# A nanobody against a bacterial VOC domain-containing protein

The target is a bacterial VOC domain-containing protein: MNGQVTYFELPSTDIDATQQFWGSLFGWKFNEGNFPGYSMIQGSEPMGGSPHDDATRHPRIYFAVDDIAAAVSRVRELGGTAEDPVTIPSGLFAHCKDDQGVEFSLSQQA

The starting nanobody, numbered sequentially along its chain: DVQLQESGGGLVQAGGSLRLSCAASGSTLSGLISGWWRQAPGKEREFVARINRSGNTYLADSVKGRFTISIDSAENTLALQMNRLKPEDTAVYYCFAFFMDIYWGQGTQVTVSS

Backbone model:
């Protein structure tokens, strides 16, 4: 199983303010990606994104796994919740919560 | 496999309404950002609308007040309600979904006649 953080999101209600804060703090740039309403973060490692008009007030964290089906089953066995994996061209992901409701996501590279 | 399939396009007179649907298989739309782009003949694709995981919507100025975007989580479908249609809305409409990468449907034709 892996557990390395591979992606993160910083939700934003005011993207200009977000760019000002994080750009001033770390020198990160927030470039609009494939459509209005989501910015890609340049300069971070791992890479991240910023969904606009998102009221969530905490980062979303994505953990790498070698076998997402096995990881999802294990999350459920441990008392957490997990959605079924979603397939996209870059791989698979699943949104989860631990047994106390802490949100996280799992990611498997294609 | 993740697949997006649009439906609901067609011919409608100016001032009329259409409702487009995008059915997703292989993924749950409520966990993604999804939306619509359109492409008129001889023009570049134009952003129409998107809805994020929190349910917040963003619509292009050209359609604001006339179009509404929504997700039906039980049916795993994305919808675009298009009211007060104008000939300028004539285009192929493409649904998309996004999670780190963007994924496109095949498109559905909307034609608005005078």

All structures and binding effects described here are computed, and none is measured.

## The CDR1 and CDR2 flanks

The first trial, L32K/Y58R, leaves the nanobody less likely to bind, by the model. In the starting design, L32 in CDR1 rests against target F93, and Y58 in CDR2 against target P36. The variant has no reliable predicted pose. Long, charged side chains may suit these nonpolar contacts poorly, though neither mutation can be singled out.

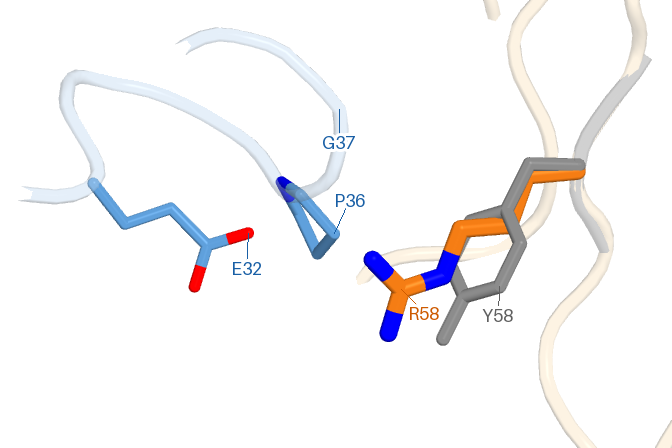
Y58R near target E32, P36 and G37, with the variant laid onto the earlier pose (old side chain gray, new one orange, target blue). Each close-up shows one of several predicted models, with close polar atoms joined by dashes; a bond that most other predictions lack is treated as absent in the text.

With G31A/D101Y, the model rates binding more likely. G31 in CDR1 only grazes target H95, whereas alanine's methyl group packs against target F93. In CDR3, D101 hydrogen-bonds to target S90, and the tyrosine packs against that serine instead. Binder R50 also gains a hydrogen bond to the backbone of target P36. Added nonpolar contact could explain the gain, but the credit belongs to the pair. This design becomes the current lead.

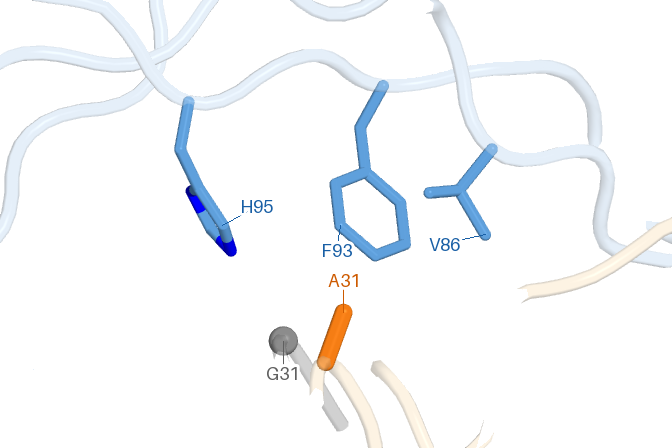
G31A beside target V86, F93 and H95.

## CDR3 and its neighbors

F98Y makes binding far less likely in the model. Binder F98, in CDR3, sits against target N34, F35 and Y38, and with tyrosine there the complex cannot be placed with confidence. The only addition is a hydroxyl, which suggests that this aromatic patch has little room for it, or no partner to make up for the water it would shed.

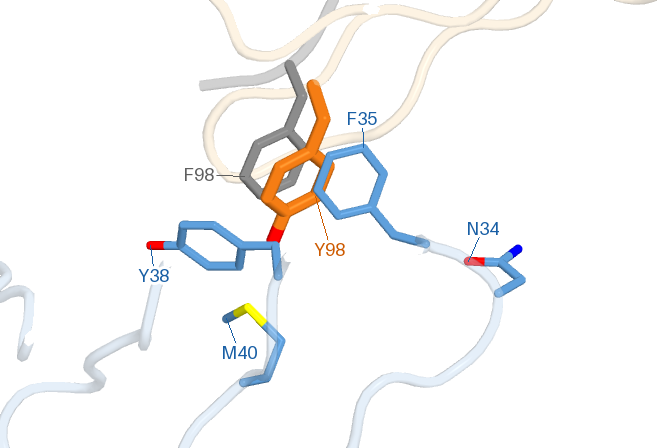
F98Y with target N34, F35, Y38 and M40.

Next comes F99H/I102W, which the model finds much less likely to bind. In the current lead's CDR3, F99 lies against target Y62, I88 and F93, and I102 against target N34. One mutation adds polarity and the other bulk. With no dependable pose, this trial alone cannot say which matters.

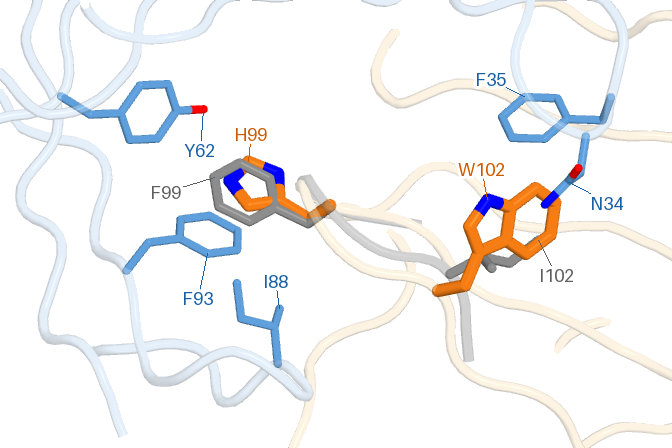
F99H/I102W among target N34, F35, Y62, I88 and F93.

For N52H/F96M, the predicted chance of binding falls sharply. Binder N52, in CDR2, hydrogen-bonds to the backbone of target H52 and D53, while F96 in CDR3 packs against target F35. The model settles on no clear arrangement for the variant. Replacing a compact amide with a ring could upset the hydrogen bonds, and methionine may be a poor substitute for an aromatic contact.

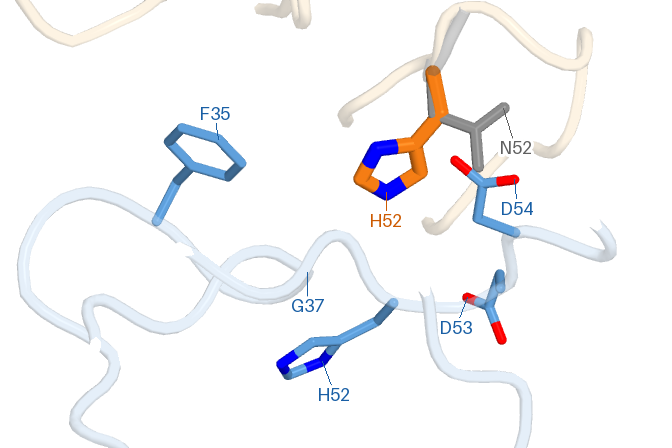
N52H near target F35, G37, H52, D53 and D54, with the variant laid onto the earlier pose.

F99I is less likely to bind, according to the model. Isoleucine touches the same target residues as phenylalanine: Y62, I88 and F93. Elsewhere, binder R50 gains contact with target F35 but loses its hydrogen bond to the P36 backbone, and binder N52 loses its bond to the backbone of target H52. A branched side chain may seat the nanobody differently from a flat ring.

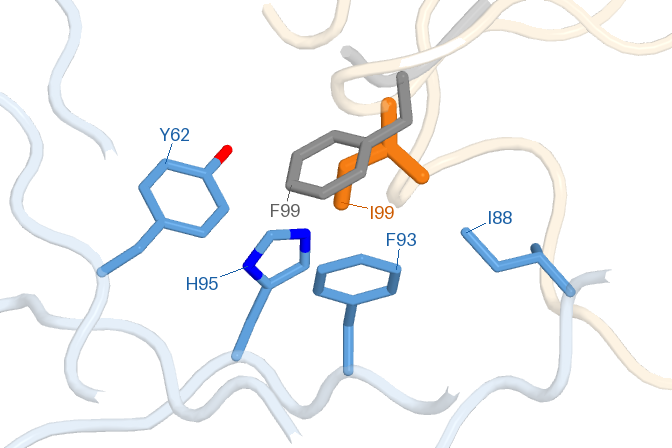
F99I against target Y62, I88, F93 and H95.

The model judges F98H far less likely to bind. Phenylalanine's contacts with target N34, F35 and Y38 give way to an uncertain pose. Histidine is smaller and more polar, so together with the tyrosine result this suggests that an aromatic ring is not enough here, and that it also needs to be nonpolar.

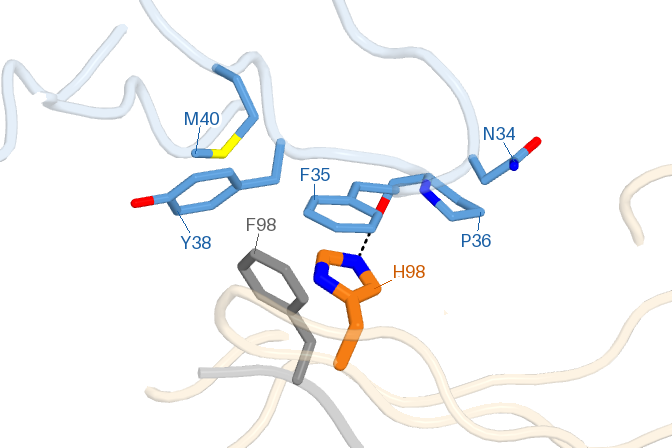
F98H with target N34, F35, P36, Y38 and M40.

On its own, F99H makes the design more likely to bind, by the model. Histidine keeps the packing against target Y62, I88 and F93, and CDR1 rearranges its contacts. Binder S27 gains a hydrogen bond to the backbone of target T87 as G26 loses one, and T28 and A31 now meet target V86. Binder R53 is also no longer close to the like-charged target R60.

A smaller ring that is still flat may let the neighboring loops settle better. The result also points to I102W, alone or in combination, as the trouble in the earlier pair. F99H joins the current lead.

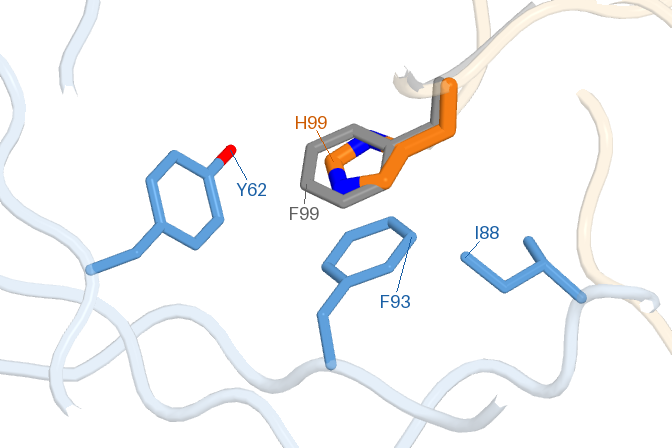
F99H against target Y62, I88 and F93.

## Around target F35, P36 and D53

Y58I/F96V is much less likely to bind in the model's view. Binder Y58 and F96 pack against target P36 and F35 respectively, and their shorter replacements hardly reach them. Binder F47 loses F35 too, and N52 loses its bonds to the backbone of target H52 and D53. New contacts, including binder W37 with target N34 and I102 with F35, apparently do not compensate. Either lost ring could be responsible.

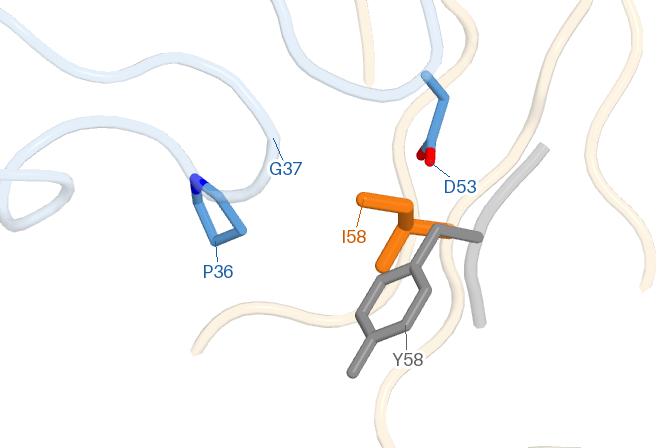
Y58I near target P36, G37 and D53.

Lengthening the amide with N52Q makes predicted binding far less likely. Asparagine bonds to the backbone of target H52 and D53, while glutamine bonds to that of G37 and H52. Binder R53 also ends up near target R60 again. Hydrogen bonds depend on distance and angle, and one extra methylene seems enough to spoil the fit.

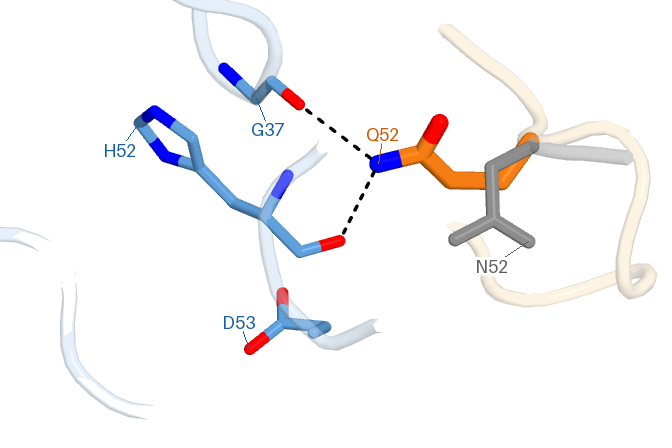
N52Q with target G37, H52 and D53.

After R50L, the model again sees binding as much less likely. This CDR2 arginine packs against target F35, hydrogen-bonds to the P36 backbone and forms a salt bridge with D53. Leucine offers only packing, against F35 and P36. Binder Y58 picks up a hydrogen bond to target D53, but N52 loses its backbone bonds. The arginine probably helps hold this whole polar corner in place.

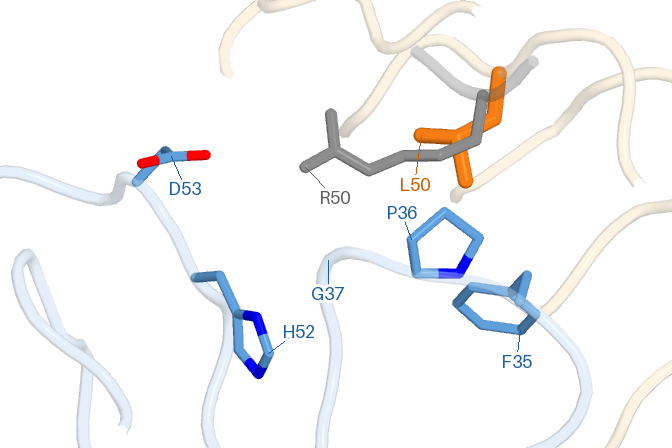
R50L among target F35, P36, G37, H52 and D53.

F98M yields a design far less likely to bind, as modelled. In the current lead, F98 lies against target F35 and Y38, and with methionine no trustworthy pose emerges. Methionine is hydrophobic but flexible and has no ring, so the site appears to need phenylalanine's shape as well as its nonpolar character.

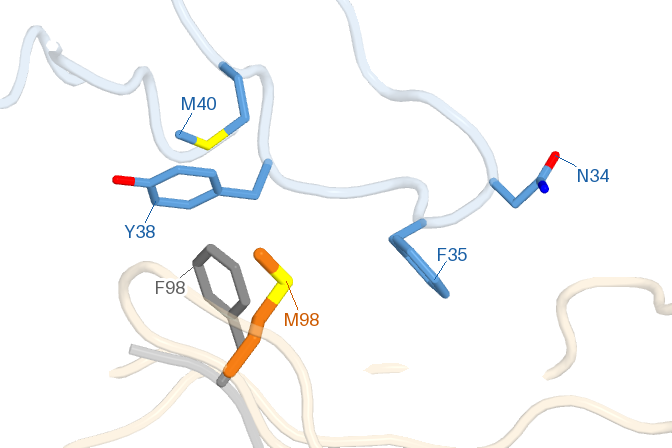
F98M with target N34, F35, Y38 and M40.

## Along target V86 to F93

By the model, L32F is much less likely to bind. Binder L32 packs against target F93, but phenylalanine meets V86 instead. Binder S27 gains contact with target V86 and the A31 backbone bonds to H95, while framework residue V2 loses target T87, I88 and P89. The larger ring may not fit where leucine does, displacing this edge of the nanobody.

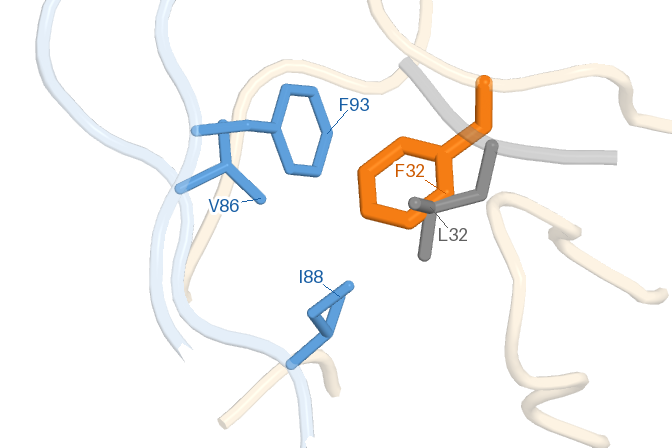
L32F near target V86, I88 and F93.

H99N sends the modelled likelihood of binding steeply down. Histidine lies against target Y62, I88 and F93, while asparagine leaves the pose unresolved. Asparagine can mimic some of histidine's hydrogen bonding but has less surface for packing. With histidine and phenylalanine both ahead of their ringless replacements, a flat ring looks like the key feature.

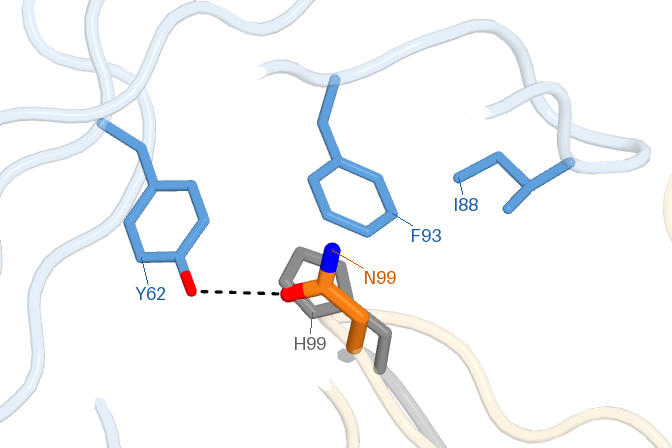
H99N with target Y62, I88 and F93.

With S27L in CDR1, binding is predicted to be far less likely. Serine hydrogen-bonds to the backbone of target T87, which leucine's side chain cannot do, and the leucine merely brushes V86, T87 and I88. Binder A31 loses target V86 and F93, M100 loses target Y62, and R53 again approaches target R60. A small polar residue seems to help position this loop.

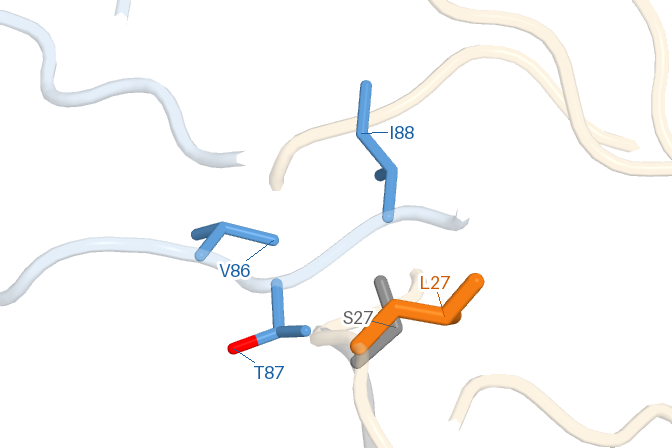
S27L beside target V86, T87 and I88.

## CDR3 at target F35, P89 and S90

The model considers F98Y/Y101L much less likely to bind. Binder F98 packs against target F35 and Y38, and Y101 against target S90, but the variant cannot be positioned reliably. F98Y alone caused a large drop in an earlier lead and may account for this one, so little can be concluded about leucine at 101.

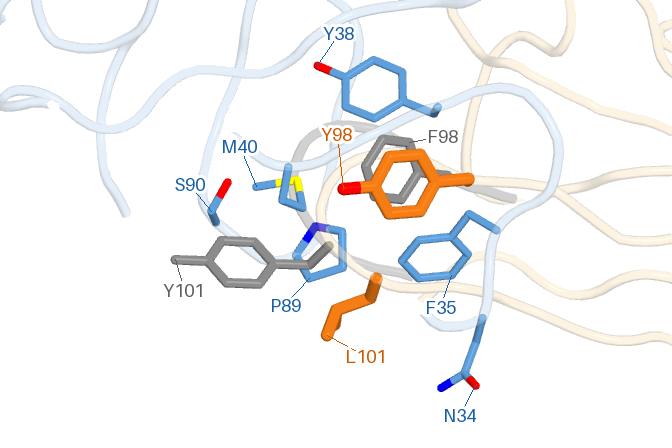
F98Y/Y101L with target N34, F35, Y38, M40, P89 and S90.

Y103F, at the end of CDR3, is more likely to bind, the model predicts. Tyrosine packs against target I88 and P89, and phenylalanine keeps only the P89 contact. Dropping a hydroxyl may suit these nonpolar neighbors, but the contacts do not explain the gain. The mutation is carried into the current lead.

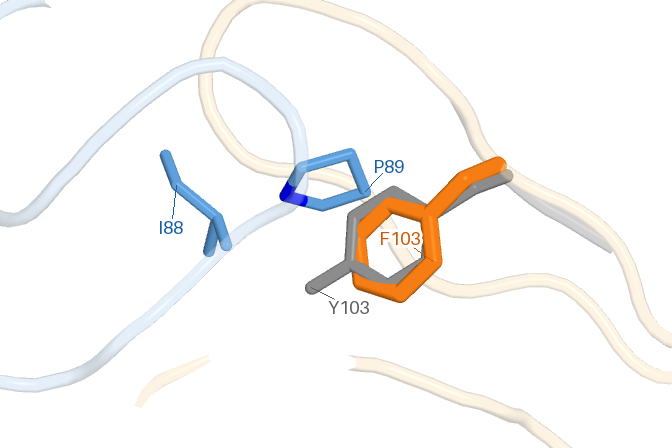
Y103F beside target I88 and P89.

## The CDR1 and CDR2 contacts at target F93 and P36

Tried on this updated lead, L32F is again far less likely to bind in the model. Position 32 trades target F93 for V86, and the nanobody shifts on the target. As before, binder S27 and A31 gain contacts while V2 loses target T87, I88 and P89. The repeat supports the idea that leucine's size and shape fit better here.

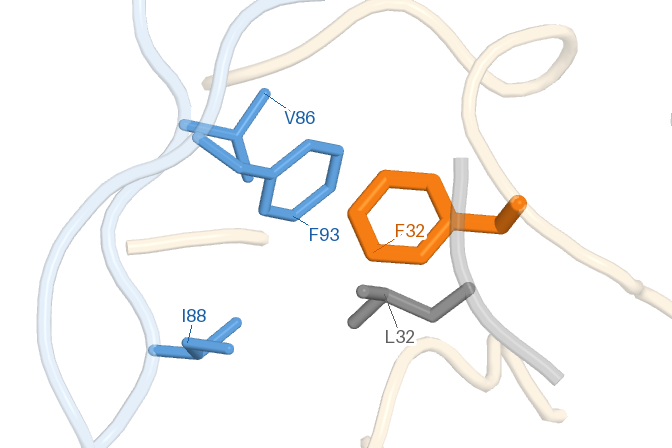
L32F with target V86, I88 and F93.

Y58H makes the nanobody much less likely to bind, by the model. Tyrosine packs against target P36, and the histidine variant has no convincing pose. Proline rings often stack well on electron-rich aromatic faces, and the smaller, more polar histidine may be a poorer partner. That would also fit the declines in the pairs that put arginine or isoleucine here.

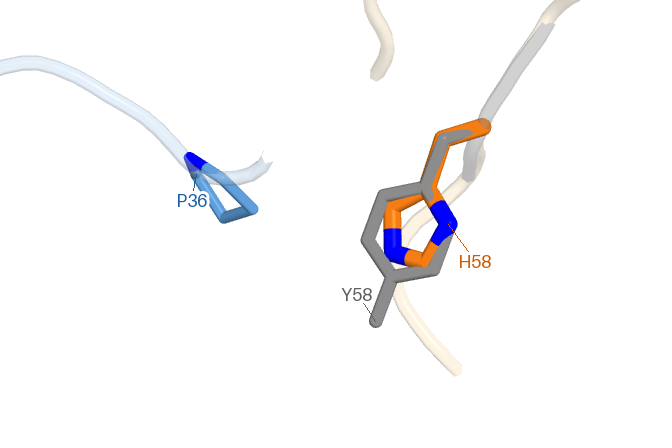
Y58H near target P36, with the variant laid onto the earlier pose.

## What the target wants from a binder

The best design overall carries G31A/F99H/D101Y/Y103F. The model finds it far more likely to bind than the starting nanobody and is confident about its interface.

Its sequence: DVQLQESGGGLVQAGGSLRLSCAASGSTLSALISGWWRQAPGKEREFVARINRSGNTYLADSVKGRFTISIDSAENTLALQMNRLKPEDTAVYYCFAFHMYIFWGQGTQVTVSS

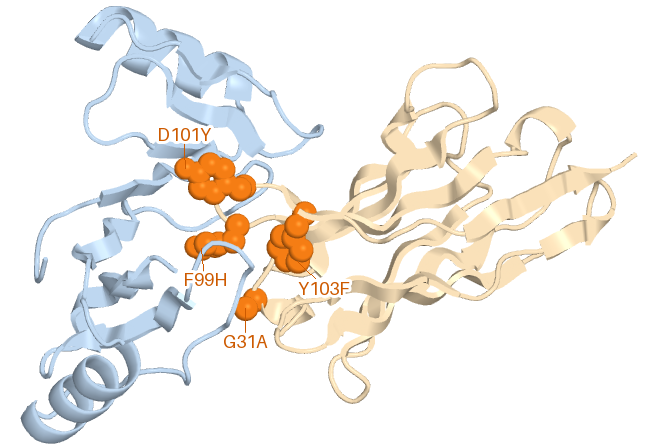
The final complex, with the target pale blue, the binder pale orange and the side chains that differ from the start as orange spheres.

The predictions favor a hydrophobic, largely aromatic surface around target F35, P36 and Y38, supplied by binder I33, W37, F47, Y58, F96 and F98. Position 98 needs phenylalanine, with tyrosine, histidine and methionine all faring far worse. Tyrosine is preferred at 58. F96 looks worth keeping too, though it was only changed in pairs.

Around target H52 and D53, the model favors precise polar contacts: arginine at binder position 50 for the salt bridge, and asparagine at 52 for the backbone hydrogen bonds. In the best design, binder R53 forms a salt bridge with target E9 and is clear of target R60.

Against target Y62, I88 and F93, the predictions favor a flat ring at binder position 99, with histidine the best of those tried. Nearby, they prefer serine at 27 for the target T87 backbone, leucine at 32 for F93 and phenylalanine at 103 for P89. Alanine at 31 and tyrosine at 101 are supported as a pair.

The changes to avoid, on these predictions, are extra bulk at 27, 32 and probably 102, a longer amide at 52, loss of the arginine at 50, loss of the ring at 99, and the replacements tried at 58 and 98. Keeping a side chain in the same chemical class is often not enough for this target, which appears to care about exact length and shape.